Editing a nanobody against a Paenibacillus DDE-type integrase

The starting design is a 118-residue nanobody that sits against strands and adjoining loops of a DDE-type integrase/transposase/recombinase from Paenibacillus. All structures and binding effects here are computed, not measured.

The target, possibly one domain of the full protein: MDQKFKVNEPNKVWVADITYIRCTERRLYLASIMDLCTREIVGWRLGERMTTELVLGALDDAYAAKKPKRKVLHHSDRGSQYASDEYRKRLKTLR

The starting nanobody: QVKLEESGGGLVQAGGSLRLSCAASGRTSSLYFVGWFRQTPGKERELVAAIIWSNGSTHYADSVKGRFTISRDNAKSTVYLQMNSLKPEDTAVYYCAAILFGSSEDYWGPGTQVTVSS

Modelled complex:
Amino acid sequence: MDQKFKVNEPNKVWVADITYIRCTERRLYLASIMDLCTREIVGWRLGERMTTELVLGALDDAYAAKKPKRKVLHHSDRGSQYASDEYRKRLKTLR
Amino acid sequence: QVKLEESGGGLVQAGGSLRLSCAASGRTSSLYFVGWFRQTPGKERELVAAIIWSNGSTHYADSVKGRFTISRDNAKSTVYLQMNSLKPEDTAVYYCAAILFGSSEDYWGPGTQVTVSS
Repeated sequence: MDQKFKVNEPNKVWVADITYIRCTERRLYLASIMDLCTREIVGWRLGERMTTELVLGALDDAYAAKKPKRKVLHHSDRGSQYASDEYRKRLKTLR
Repeated sequence: QVKLEESGGGLVQAGGSLRLSCAASGRTSSLYFVGWFRQTPGKERELVAAIIWSNGSTHYADSVKGRFTISRDNAKSTVYLQMNSLKPEDTAVYYCAAILFGSSEDYWGPGTQVTVSS
């Protein structure tokens, strides 16, 4: 069993997540991109629907804010938004 | 766990201003999302404004955009809502809510009444 490496540098691994706020009958969703090293939220969007546009917005905002010069490893939950062709294509474009 | 306490509510005439404060105590180093919500009798609680603690970026409901400003003071672990050009339809109980990094629970204050007279 190979030993797991930790990369202790920012903008090497980003984690995508959707969290909801339970204060209303209609859910409010927070899509976020977190830097695994710093635990900083590097991109986020708020919306009333769990859509591909919501998660793409968070991703695009993260790249606009950080403009990483090296490839970023992306990890996400198994949400259908992250499995979409549109999201996968955007990840390839952003490098 | 965090505890949130709102203050600054009250009675004000239409066109006036109020500043709400939400003081956070407890595990404030883990603050992630802080938002102001409001509720009138018979209606759902609605988002008014939100701020991401780590980078200060903000979001506003359309009904308050240009009139309300959310801000934070990192040193005091406090979030503010500056409410200008108040209208009678802004009358509500205003609640502060927070989500901590690494937690699925949302935390709420007890609320503060804002009443805008015509």

Numbering runs sequentially along each chain, without an antibody scheme. The binder's CDR1 lays Y32 and F33 over target I21, L30, I41 and L46, while CDR2 gathers around target I41 and W44. Binder I99 in CDR3 and framework residues F37 and W108 also meet target I21. Each variant edits the best binder so far, the incumbent, and is compared with it.

The first variant combines I52V and S57G in CDR2, and it ranks worse. Valine still reaches target I41 and W44, but glycine gives up serine's hydrogen bond and most of its contact with W44. Either truncation could be responsible.

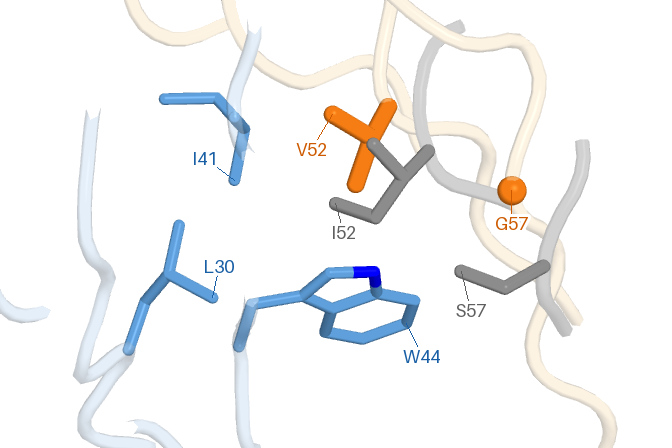
I52V and S57G near target L30, I41 and W44, with old side chains gray, new ones orange and target residues blue. Here and below, any dashes link polar atoms that lie close in one sampled model; the text counts only contacts that most of the models share.

T58W, also in CDR2, leaves the ranking about level and is not kept. Tryptophan only grazes target W44, as threonine does, so the extra bulk finds no new packing.

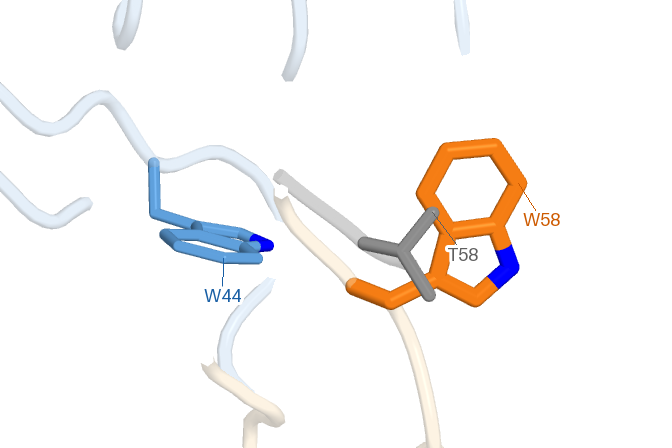
T58W beside target W44.

With I99K and S104N in CDR3, the modelled interaction gets stronger, and both edits are carried forward. Lysine stays against target I21 and adds a hydrogen bond to the backbone of target Y20, although binder F37 loses contact with I21. Position 104 goes from brushing target R22 to having no stable contact. Lysine, with its hydrocarbon stem and polar tip, seems the likelier contributor, but neither edit is tested alone.

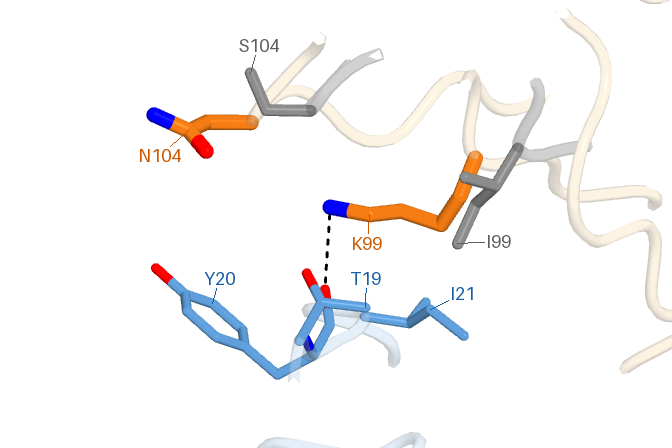
I99K and S104N with target T19, Y20 and I21.

Pairing F33Y in CDR1 with N55W in CDR2 scores far below the incumbent. F33 had rested on target I21, L30 and L46, and N55 had hydrogen-bonded to the backbone of target I41. The variant cannot be placed reliably, so its contacts are unknown. A hydroxyl among hydrophobic side chains could be costly, as could replacing a small amide with a bulky ring.

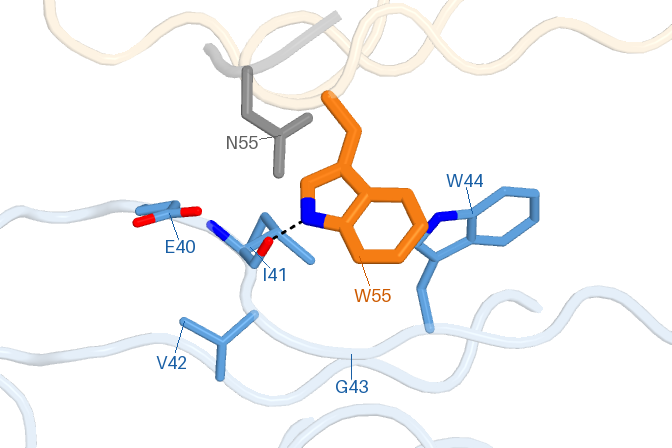
N55W with the target stretch from E40 to W44.

Next come Y32F in CDR1 and S54I in CDR2, whose predicted effect is strongly negative. Phenylalanine preserves packing against target L30 and I41 but lacks the hydroxyl that bonds to target S32. Position 54 remains at the fringe, near target I41. The missing hydrogen bond is a plausible cause, though a branched hydrophobic residue at 54 may also hurt.

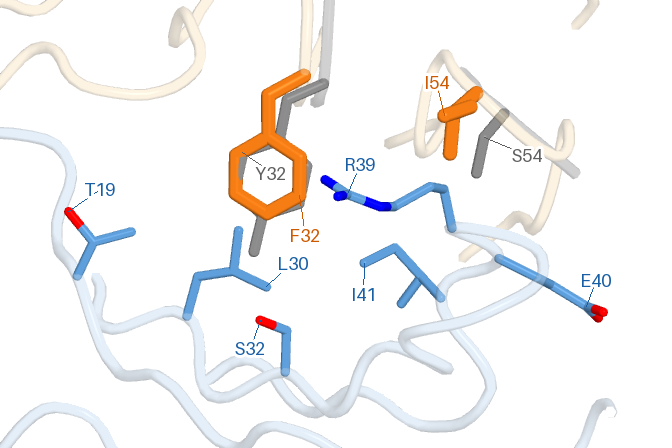
Y32F and S54I among target residues including L30, S32, R39 and I41.

I52M in CDR2 ranks better and becomes the incumbent. Methionine keeps isoleucine's contacts with target I41 and W44 and extends to L30. Its longer, flexible chain appears to fill this hydrophobic patch more completely.

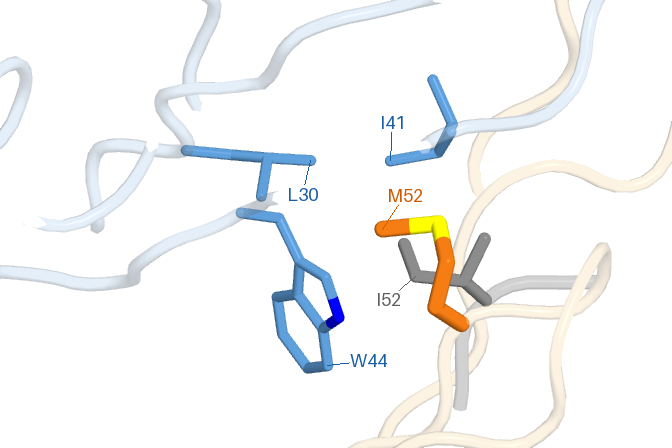
I52M with target L30, I41 and W44.

The CDR3 edit D106Q weakens the modelled interaction. Glutamine retains the contact with target I21 and the bond to the backbone of target R22, and adds packing against R22. Elsewhere, binder E44 shifts from target E25 to C23 and T24, and binder W108 leaves target I21. Removing a negative charge near an arginine may outweigh the added contacts.

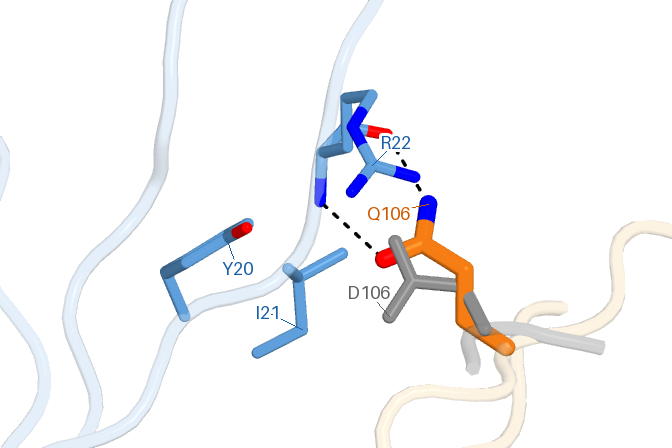
D106Q with target Y20, I21 and R22.

S54N scores below the incumbent. In the current design, serine 54 hydrogen-bonds to the backbone of target I41, whereas asparagine merely skims target R39. Both are polar, so the result suggests that this bond depends on serine's short reach and geometry.

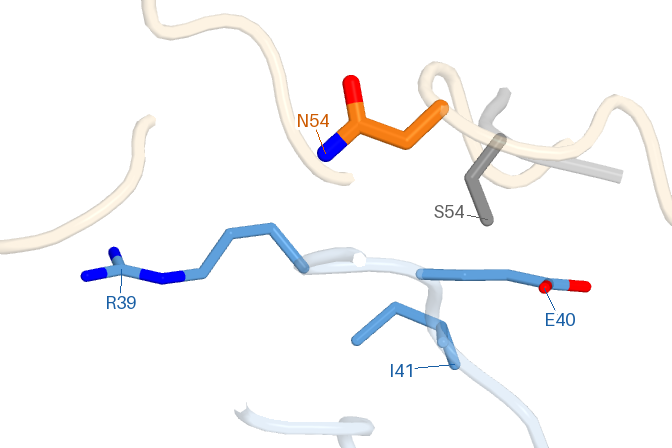
S54N near target R39, E40 and I41.

For S57D, the predicted effect is negative. Aspartate keeps the hydrogen bond to target W44 and adds packing there, while binder F101 gains target M34 and binder E44 loses its packing with target E25. These contacts do not explain the decline, though partly burying a charge might.

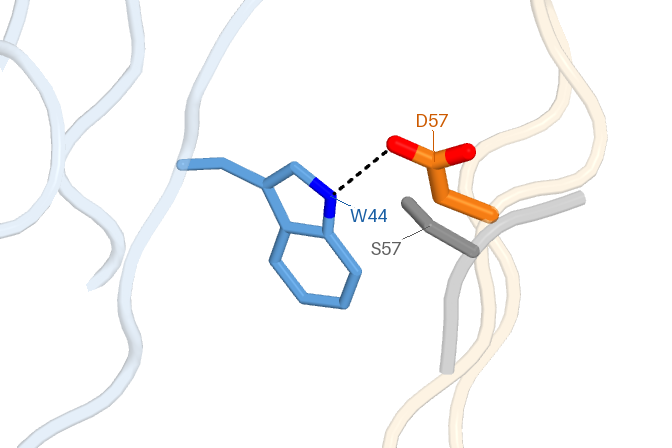
S57D beside target W44.

The variant with F33L and K99L scores above the incumbent and replaces it. Residue 33 keeps target L30 and L46 and trades I21 for W44. Residue 99 gives up target T19 and the backbone bond to Y20, and lies against Y20 and I21. Meanwhile, binder F37 regains target I21, and binder D106 forms a salt bridge with target R22. The leucines may let the wider interface settle better, but their shares cannot be separated.

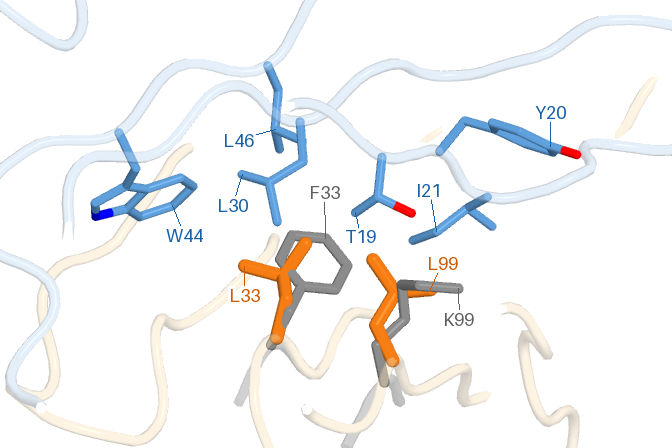
F33L and K99L with target T19, Y20, I21, L30, W44 and L46.

Combining L33N with S54R makes the modelled interaction much weaker, and no dependable binding arrangement emerges. The edits replace the leucine lying on target L30, W44 and L46 with a polar amide, and the serine bonded to target I41 with a long, charged chain. Either could disrupt the fit.

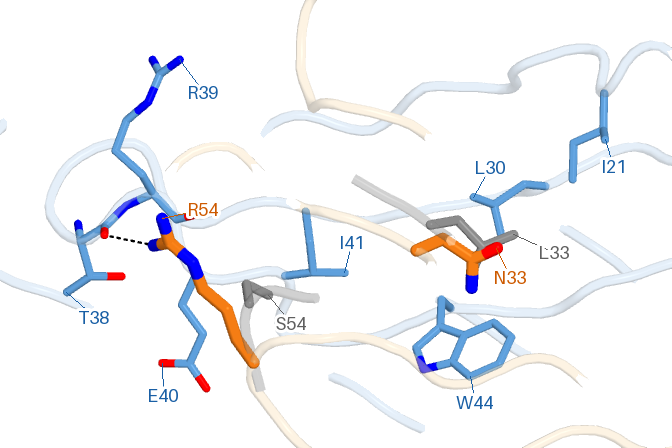
L33N and S54R among target residues including L30, R39, I41 and W44.

Y32F together with L33R ranks far worse, leaving the binder's position uncertain. The hydroxyl that bonded to target S32 is gone, and a charge replaces the leucine facing target L30, W44 and L46. Both variants containing Y32F have fared badly, but each carries a second edit that could account for the loss.

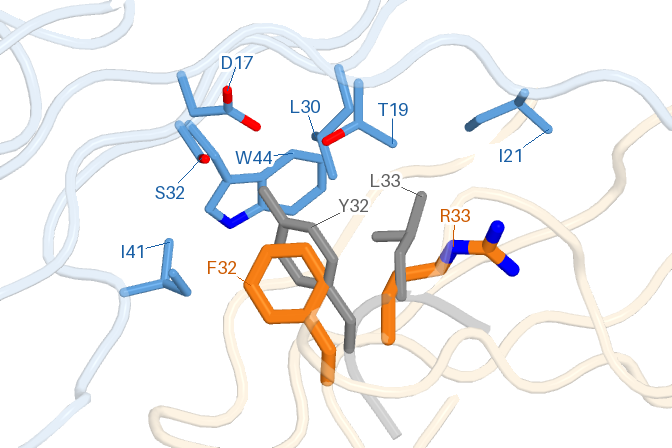
Y32F and L33R among target residues including L30, S32, I41 and W44.

L33Y with H59L in CDR2 has a large negative predicted effect. Both original residues touched target W44 and L46, and the new complex is too uncertain to read. Tyrosine at 33 again accompanies a steep fall, consistent with a patch that disfavors polar groups, although losing the histidine may matter too.

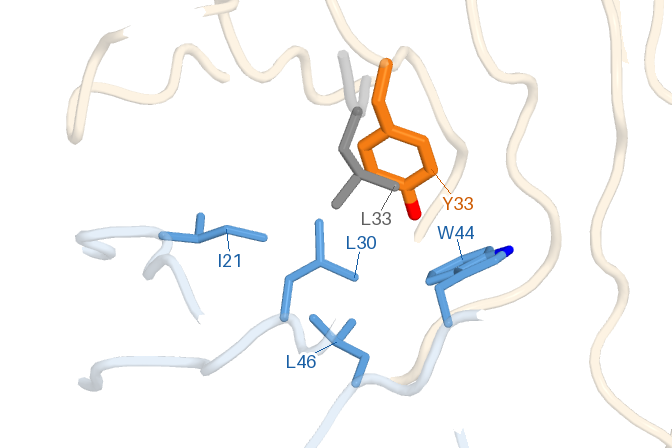
L33Y with target I21, L30, W44 and L46.

A50V in CDR2 scores about even with the incumbent, which stays. Alanine lightly touches target W44 and L46. Valine packs properly against W44, but binder L33 loses target L46, so gain and loss may cancel.

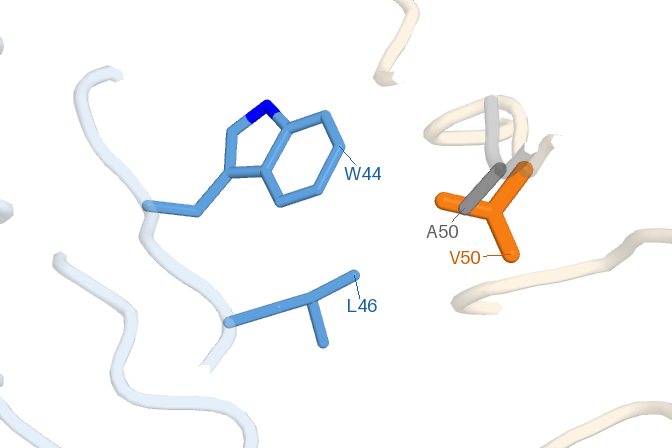
A50V beside target W44 and L46.

With H59M and L99Y, the modelled interaction gets far weaker. Methionine keeps target W44 and L46 and adds R45, while tyrosine holds target I21 but loses Y20. Binder L47 and W108 gain contacts, yet binder Y32 loses its bond to target S32, and binder L33 and F37 part from target L30 and I21, respectively. The larger ring at 99 may shift the whole interface, though H59M cannot be excluded.

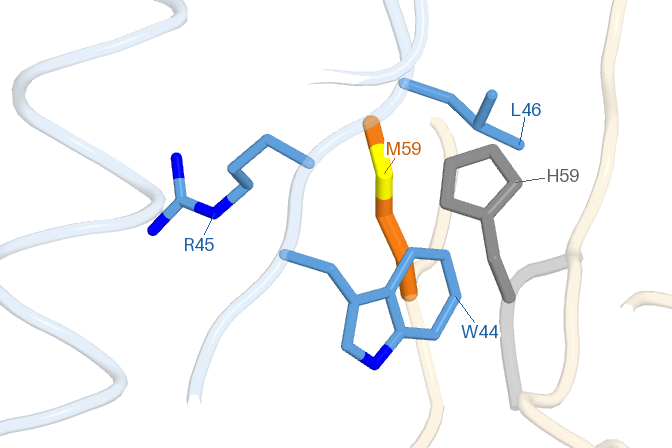
H59M with target W44, R45 and L46.

A50I ranks worse. Isoleucine turns alanine's light contact with target W44 and L46 into firm packing, but binder L33 loses both of those residues, and binder L99 loses target Y20. Taken with the neutral valine, this suggests that growing position 50 progressively displaces a useful neighbor.

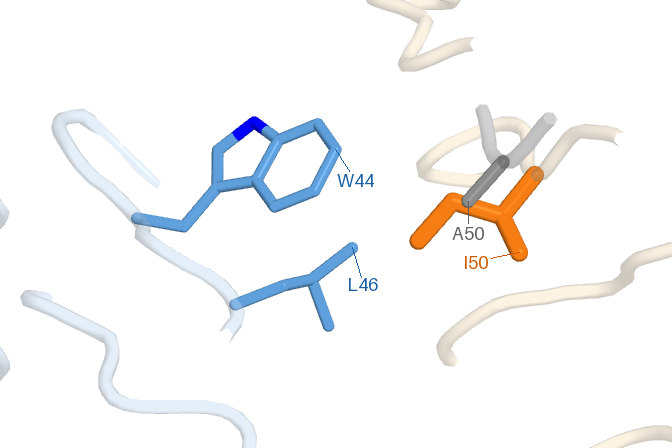
A50I beside target W44 and L46.

The best design overall carries F33L, I52M, I99L and S104N, with position 99 having passed through lysine. It ranks far better than the start, and its interface is predicted with confidence.

Its sequence: QVKLEESGGGLVQAGGSLRLSCAASGRTSSLYLVGWFRQTPGKERELVAAIMWSNGSTHYADSVKGRFTISRDNAKSTVYLQMNSLKPEDTAVYYCAALLFGSNEDYWGPGTQVTVSS

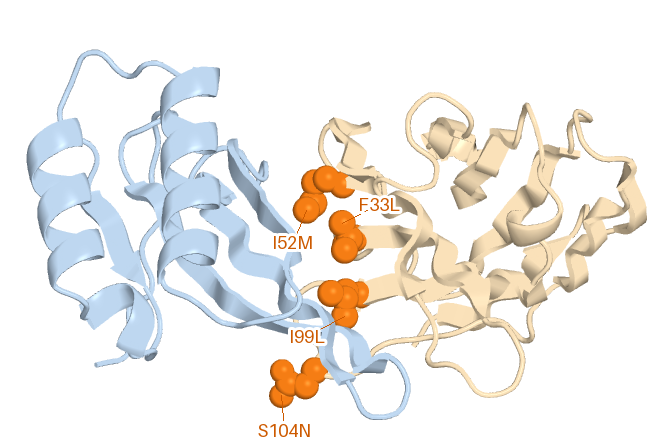
The final complex, with the target pale blue, the binder pale orange and side chains that differ from the start as orange spheres.

For this target, the predictions favor medium-sized hydrophobic side chains at the center of the interface. Binder L33 and M52 cover target L30, I41, W44 and L46, supported by binder H59. Binder L99 lies on target Y20 and I21, with framework F37 and W108 also meeting I21.

Around that core, they favor well-placed polar groups on the binder: tyrosine at 32 for target S32, serine at 54 and asparagine at 55 for the backbone of target I41, serine at 57 for target W44, and aspartate at 106 for target R22. Single edits support the choices at 54, 57 and 106, while those at 32 and 55 rest on paired edits.

The predictions argue against polar or charged residues at binder position 33 and large rings at 55 or 99, again on paired evidence. Extra bulk brings no predicted benefit at 58, where it hardly meets the target, or at 50, where new contacts come at the expense of existing ones.